# Mutating a nanobody against Darcynin

The target was Darcynin from Mesoterricola, possibly a single domain of it: MKYMVVMTMKFSSAWLAMPREQRNRFNETRLGPILGRYQERVRLRFFDAEAFRADVSDFVLFEFEDPKDYYFLMEELRDTELFTQDWITVKDLFLGIEGGYREFEKEMQHE

The starting nanobody, numbered sequentially like the target: QVQLQESGGGLVQPGGSLRLSCAASGTTISEHQLGWYRQAPGKERELVASIGILDATYYAESVEGRFTISRDNVKNTLYLQMNSLKPEDTAMYYCRDRNTESWGQGTQVTVSS

Here is the predicted structure of the unmutated complex.
Amino acid sequence: MKYMVVMTMKFSSAWLAMPREQRNRFNETRLGPILGRYQERVRLRFFDAEAFRADVSDFVLFEFEDPKDYYFLMEELRDTELFTQDWITVKDLFLGIEGGYREFEKEMQHE
Amino acid sequence: QVQLQESGGGLVQPGGSLRLSCAASGTTISEHQLGWYRQAPGKERELVASIGILDATYYAESVEGRFTISRDNVKNTLYLQMNSLKPEDTAMYYCRDRNTESWGQGTQVTVSS
Repeated sequence: MKYMVVMTMKFSSAWLAMPREQRNRFNETRLGPILGRYQERVRLRFFDAEAFRADVSDFVLFEFEDPKDYYFLMEELRDTELFTQDWITVKDLFLGIEGGYREFEKEMQHE
Repeated sequence: QVQLQESGGGLVQPGGSLRLSCAASGTTISEHQLGWYRQAPGKERELVASIGILDATYYAESVEGRFTISRDNVKNTLYLQMNSLKPEDTAMYYCRDRNTESWGQGTQVTVSS
């Protein structure tokens, strides 16, 4: 069964005020190793949203089959400066199951 | 149809360099989770390097400091610069696009005298 988490967020002025080289270094040395460890277990997509909502700058889709993989990824991310220095603020977090109703219908037909 | 085509492999002496390319068609890779994997005969395929959201990069410990992953959004191409090559780097190298679940056909890298 495939799950999707949608995380909407806003990047802080502290993050935006950083020189691009410093942001790139964080992405390479802190964020990259974490995301690479989960490369095959959690698929991520990143979207700019600033033109569409004033209080949300971006959102991320996390797709996974095992909720433990998503949870462990989030534990590692929460330990980074993104969260410990409030470089982002999470606005909303949604969980959904792809095709859950169809899986239920298939089980009901196997009597 | 999404296609990934690797190139740039070959025979090189220890200490040499190669640059692998992975040209993508049928999709735009600029915001995708991309990776280079390698497989030596009789071994399992392993992740060597990846680049993902916000251009975050990862390198396996065995290649860190020697290999550099990058992408060119204009050419829609993923690269792997491999320096200080060792015999242990001998393998078939594959590019992978995690967002489209696509693999290339691979390019052989052989590091030998």

All structures and binding changes here were predicted by computer, not measured in the lab.

## L54D + Y58F

Versus the starting design, L54D + Y58F was probably a far weaker binder. Both positions lie in the nanobody's CDR2 loop, where L54 had rested against the target's L31 and F46, and Y58 against its P33 and G36. The candidate could not be placed reliably on the target. Putting a charge beside hydrophobic side chains may have been costly, but the loss of the tyrosine hydroxyl could also have mattered.

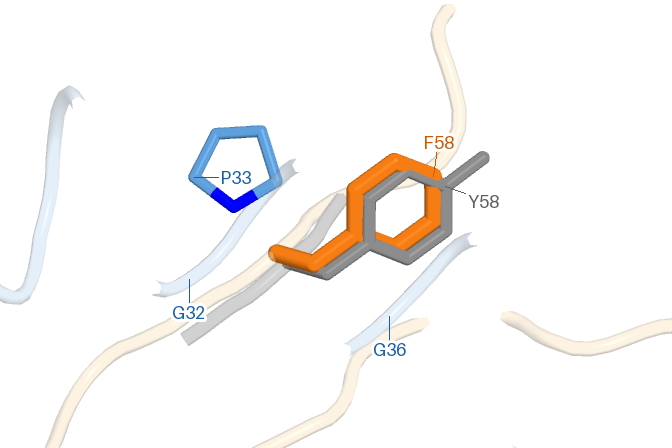
Y58F near the target's G32, P33 and G36, with the old side chain in gray, the new one in orange and target residues in blue. The close-ups each come from a single predicted structure, whose polar contacts are dashed; the discussion ignores those that don't recur across predictions.

## L34K + A56N

Checked in silico, L34K + A56N looked like a major downgrade. The binder's L34, in CDR1, had only grazed the target's Q39, while A56, in CDR2, had sat against target N27 and L31. No dependable complex emerged. Position 34 usually points into a nanobody's core, so lysine may have disturbed the fold, though asparagine's share of the loss is unknown.

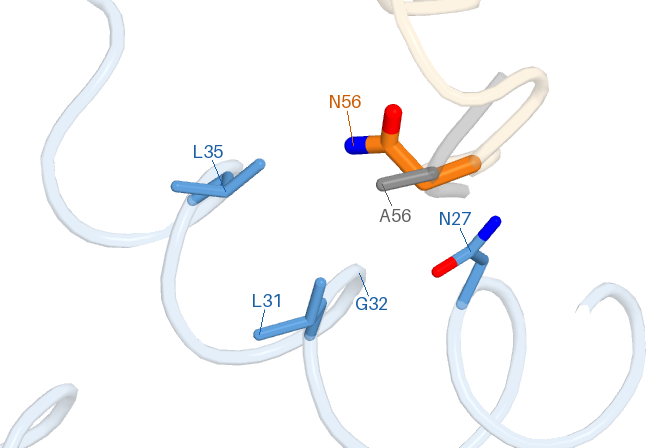
A56N beside the target's N27, L31, G32 and L35.

## H32D + G52L

The H32D + G52L candidate was a keeper, predicted to bind better, and it became the working design. Binder position 32, in CDR1, had no stable contact before or after. In CDR2, glycine had contributed none either, but L52 lay against L35 and Q39 on a target helix.

The binder's S50 gained a hydrogen bond to target Q39 while Q33 lost one, and its R98 gave up some contact with target E40. Filling empty space with a hydrophobic side chain is a plausible source of the gain, although the mutations were not tested separately.

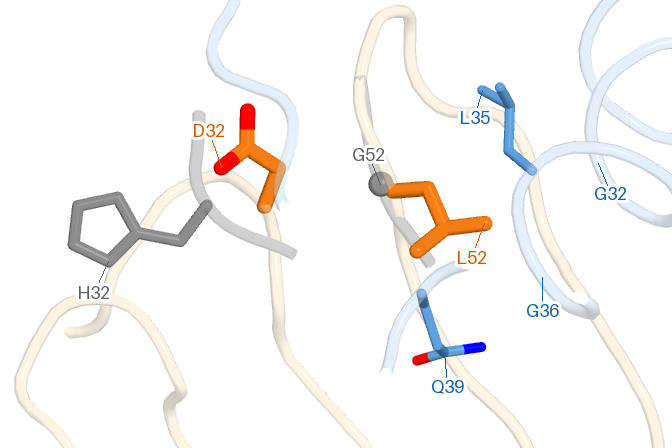
G52L and H32D, with the target's G32, L35, G36 and Q39.

## D55H

With D55H, the binder appeared in the model to hold the target about as tightly, and the working design kept D55. Both residues at this CDR2 position only brushed the target's E28. Removing a negative charge near a glutamate might sound helpful, but the two were probably too loosely associated for it to count.

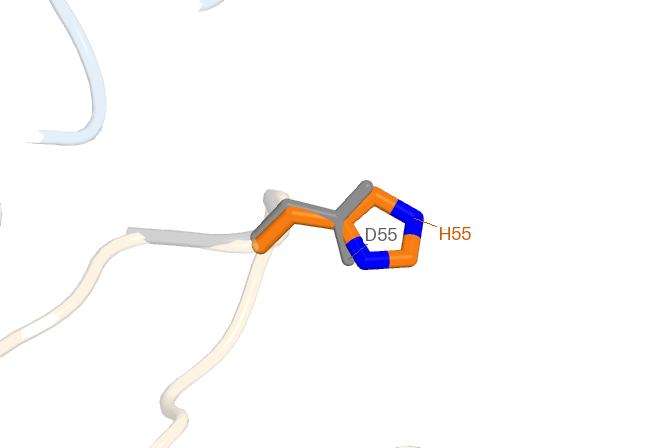
D55H, with no target residue close enough to be drawn.

## L54F + R96S

According to the structural model, L54F + R96S decreased binding, so it was set aside. The binder's F54 kept leucine's contact with target F46 and also leaned on N27 and L31, but lost the backbone hydrogen bond to N27. In CDR3, S96 could not replace arginine's salt bridge to target E40. The added packing, and a new hydrogen bond from binder T57 to target E28, apparently did not make up for these losses.

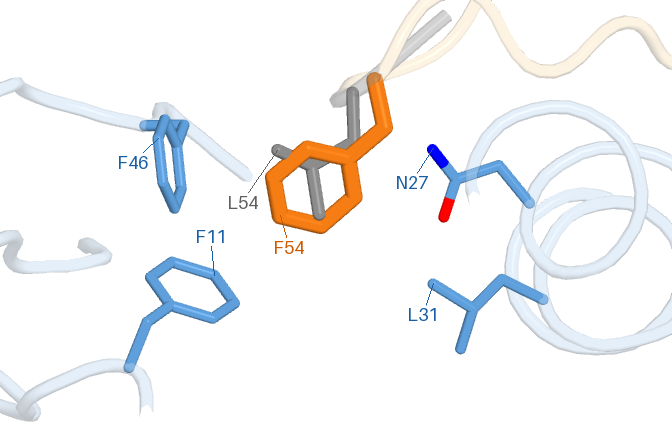
L54F among the target's F11, N27, L31 and F46.

## L54R + T57Y

Versus the working design, L54R + T57Y was predicted to be much the weaker binder. R54 retained the backbone hydrogen bond to target N27 and touched F11 as well as F46. Nearby in CDR2, T57 had skimmed the target helix, whereas Y57 pressed on its E28. The contacts do not explain so large a drop. Burying arginine's charge among aromatic rings or crowding in a tyrosine could each be responsible.

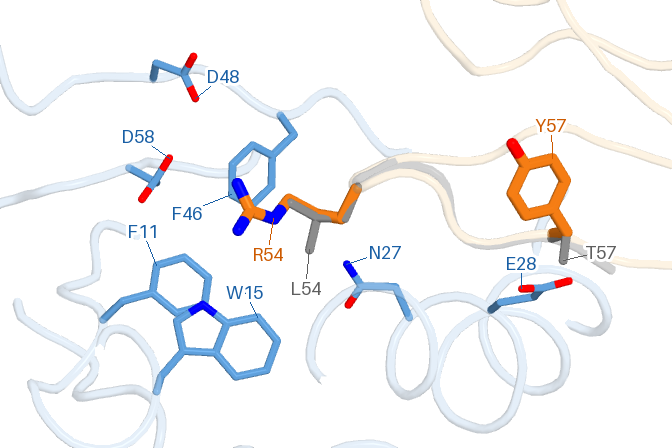
L54R and T57Y, with target residues including F11, W15, N27, E28 and F46.

## Y58E + E101W

Checked in silico, Y58E + E101W looked like a severe downgrade, with no trustworthy binding arrangement. The binder lost the aromatic ring that had covered target P33 and G36, along with the CDR3 glutamate that had formed a salt bridge to target R43. Glutamate is a poor match for a proline and glycine surface, and tryptophan cannot form a salt bridge, so either could have hurt.

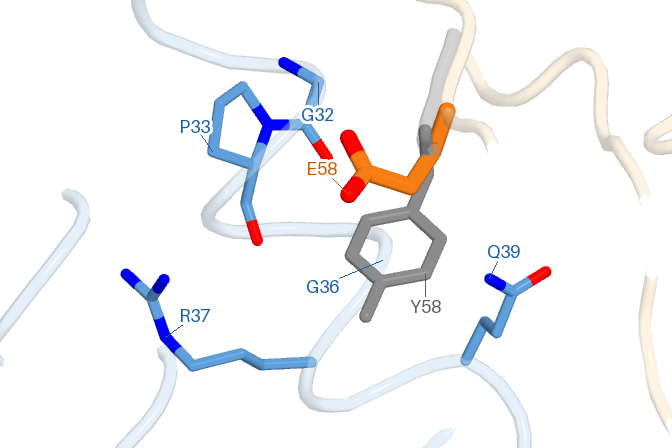
Y58E facing the target's G32, P33, G36, R37 and Q39.

## E31Y + L54M

The E31Y + L54M candidate was expected to bind better and was kept as the new working design. Binder position 31, in CDR1, made no lasting contact as either residue. M54 preserved the backbone hydrogen bond to target N27 and the contact with F46, and also reached F11, W15 and L31.

Methionine is flexible, unbranched and uncharged, which may let it settle into this hydrophobic pocket in a way the other residues tried could not. Still, E31Y came with it and may have helped indirectly.

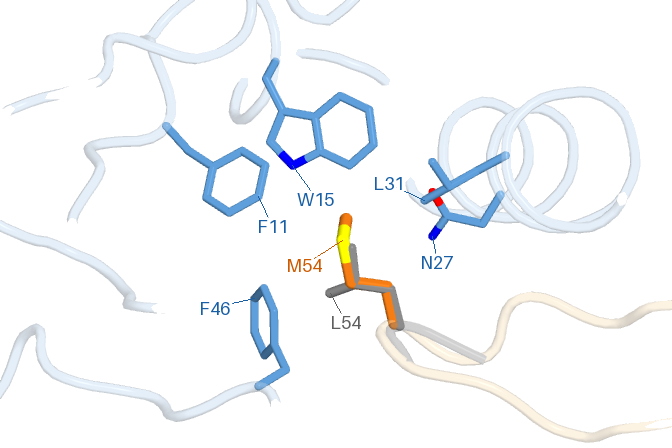
L54M among the target's F11, W15, N27, L31 and F46.

## I53L

With I53L, the binder appeared in the prediction to grip less tightly, so I53 stayed. This CDR2 isoleucine had touched L35 on the target helix and L44, R45 and F46 on a target strand. Leucine kept all but R45. The two residues are the same size, which points to shape: isoleucine branches right next to the backbone, and leucine one carbon farther out.

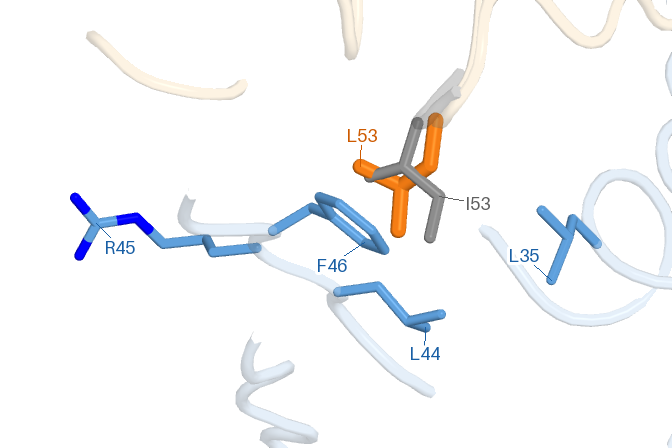
I53L against the target's L35, L44, R45 and F46.

## L52F

According to the structural model, L52F weakened binding and was not retained. F52 kept leucine's contacts with target L35 and Q39 and added G36, but the binder's I53 lost touch with L35. Binder R98 also moved against target R43, bringing positive charges together. The ring was probably too bulky to fit without disturbing its neighbors.

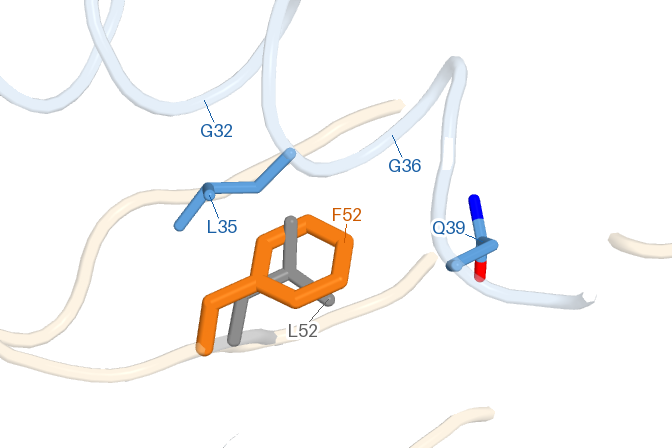
L52F beside the target's G32, L35, G36 and Q39.

## A56L + E101P

Versus the working design, A56L + E101P was probably the weaker binder in the model's estimate. L56 extended alanine's contact with target N27 to L31 and L35, while P101 lost glutamate's faint contact with target R43. The binder's D32 picked up a salt bridge to R43 and touched R45, but its R98 also drew close to the like-charged R43.

Meanwhile, binder M54 lost target W15 and its hydrogen bond to N27, and binder Q33 lost its bond to the target's L44 backbone. Leucine may have crowded the methionine, or proline may have reshaped CDR3.

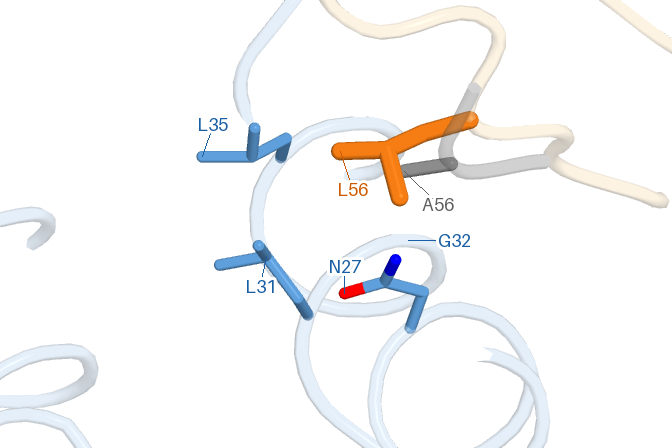
A56L near the target's N27, L31, G32 and L35.

## I53V

Checked in silico, I53V looked like a wash, and isoleucine remained. Valine held on to target L44 and F46 but no longer reached L35 or R45. Since leucine had also lost R45 and fared worse, that contact alone cannot explain the difference. Valine shares isoleucine's branching next to the backbone, suggesting that this shape mattered more than reach.

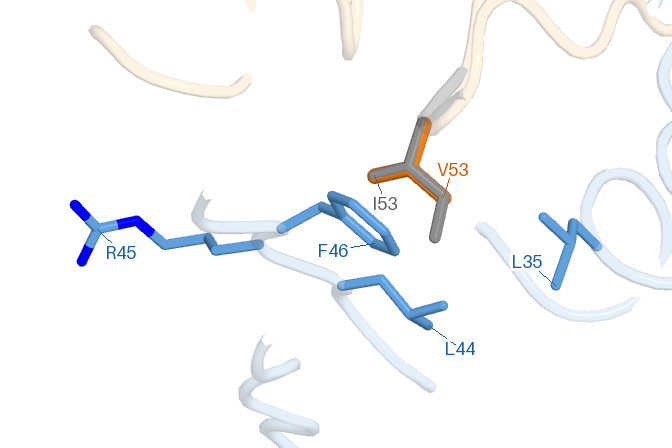
I53V with the target's L35, L44, R45 and F46.

## T57N

The T57N candidate was dropped, as it was predicted to bind worse. The binder's threonine had lightly touched target N27, E28, G32 and P33, and asparagine grazed just E28 and G32. Such marginal contacts do not readily account for the loss, which may instead reflect a change in CDR2's preferred shape.

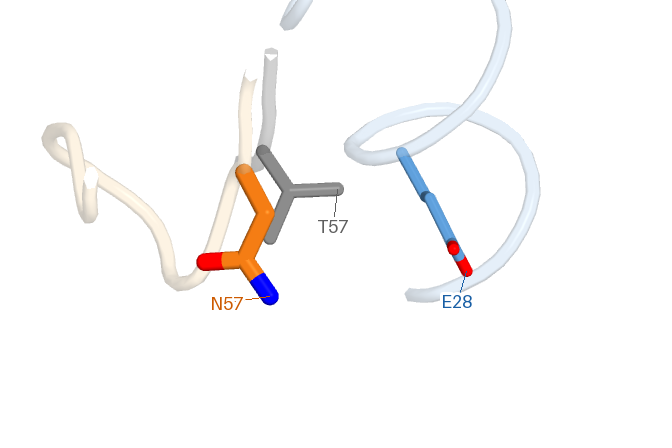
T57N near the target's E28.

## L52N

With L52N, the binder appeared far less able to bind in the model, which found no convincing placement for it. Asparagine is close to leucine in size, but offers a polar amide where leucine had presented hydrocarbon to target L35 and Q39. Together with L52F, this suggested that the site favors a hydrophobic side chain of moderate size. L52 stayed.

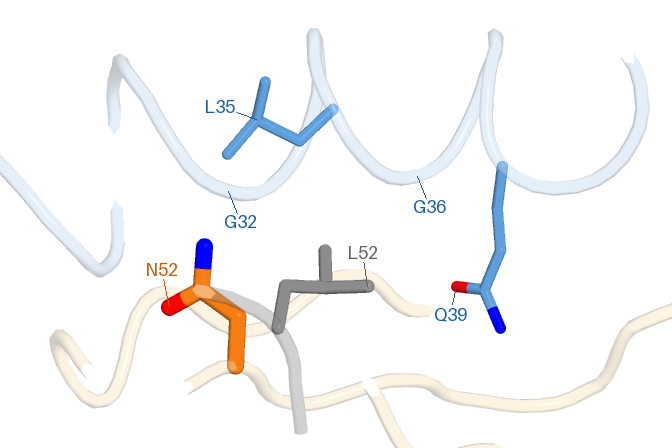
L52N next to the target's G32, L35, G36 and Q39.

## A56S

According to the structural model, A56S left binding essentially unaffected, and it was not carried forward. Serine kept alanine's contact with target N27 and added L31, without forming a hydrogen bond to the target. A small residue seemed to be tolerated here, whereas the larger asparagine and leucine had both appeared in losing pairs.

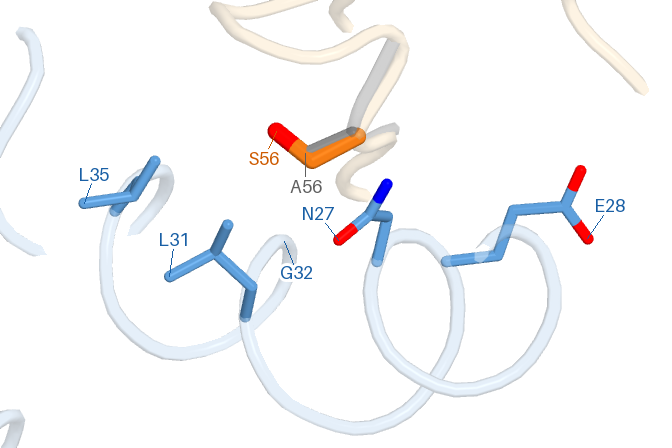
A56S alongside the target's N27, E28, L31, G32 and L35.

## N99Q

Versus the working design, N99Q was predicted to be the stronger binder, and it took over. This CDR3 residue only skirted target R43 and R45, both before and after gaining an extra carbon.

The differences showed up in CDR1. The binder's D32 settled against target R45, and its Q33 traded a hydrogen bond to the target's L44 backbone for bonds to both the side chain and backbone of Q39. The benefit was therefore probably indirect, through a small shift in how the loops sat.

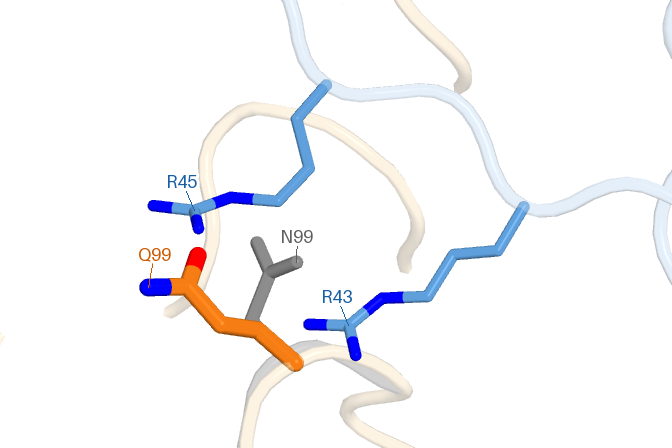
N99Q near the target's R43 and R45.

## D32L + Y58V

Checked in silico, D32L + Y58V looked like a steep downgrade. The binder's D32 had lain against target R45 and accepted a hydrogen bond from the F46 backbone, and leucine did neither. V58 still touched target G36, as tyrosine had.

Binder Q33 switched back from target Q39 to L44, and binder L47 lost Q39 too. The target's R43 gained a salt bridge with binder E101 but also the unfavorable company of binder R98. Either mutation could have unsettled the contacts around Q39.

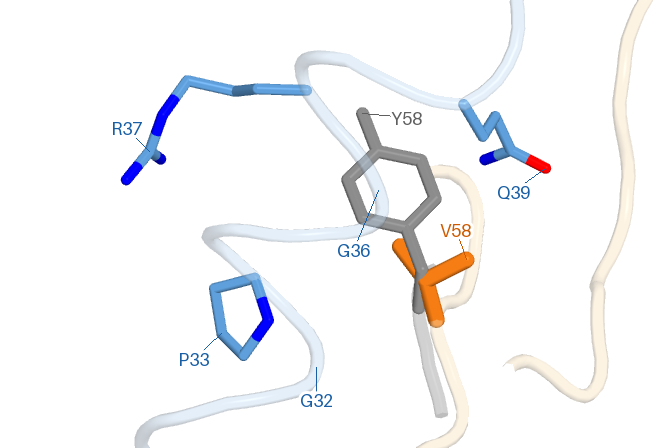
Y58V facing the target's G32, P33, G36, R37 and Q39.

## T57P

The T57P candidate brought no predicted gain or loss, so threonine stayed. Proline rested on target E28 in place of threonine's glancing contacts. Binder A56 took over packing against target N27 from M54, and binder Y58 gained target G32. With proline tolerated and asparagine not, this position may depend more on loop geometry than on polar contacts.

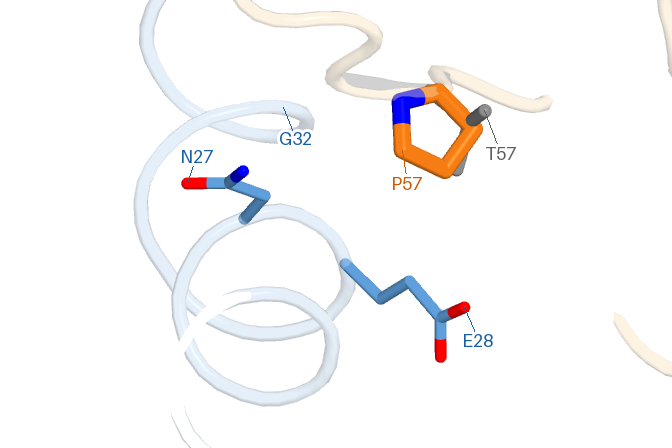
T57P beside the target's N27, E28 and G32.

## What this target wants

The best design carried E31Y + H32D + G52L + L54M + N99Q. It was predicted to bind far better than the start, with a confidently modelled interface.

Its sequence: QVQLQESGGGLVQPGGSLRLSCAASGTTISYDQLGWYRQAPGKERELVASILIMDATYYAESVEGRFTISRDNVKNTLYLQMNSLKPEDTAMYYCRDRQTESWGQGTQVTVSS

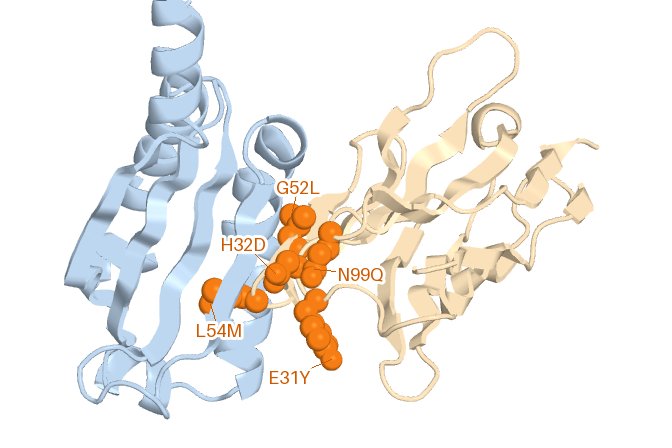
The whole final complex, with the target in pale blue, the binder in pale orange and side chains that differ from the start as orange spheres.

The predictions favor a hydrophobic CDR2 with closely matched shapes. Binder position 52 prefers leucine against target L35 and Q39, and position 53 prefers isoleucine or valine against target L44 and F46. At binder position 54, methionine reached the pocket formed by target F11, W15, L31 and F46 while keeping a backbone hydrogen bond to N27. Alanine or serine suits binder position 56. Tyrosine is the safest choice at 58, over target G36, although its replacements were only tried in pairs.

Around this patch, the predictions favor polar partners. The binder's Q33 and S50 hydrogen-bonded to target Q39, with framework L47 packed alongside. Target E40 took salt bridges from binder R96 and R98 and a hydrogen bond from framework Y37. Binder D32 met the target strand at R45 and F46, apparently helped by glutamine at 99.

The predictions argue against phenylalanine or asparagine at binder position 52, leucine at 53 and asparagine at 57. On less direct evidence, they also discourage charge at 54, bulk at 56, losing the salt bridges to target E40, and pushing binder R98 toward target R43.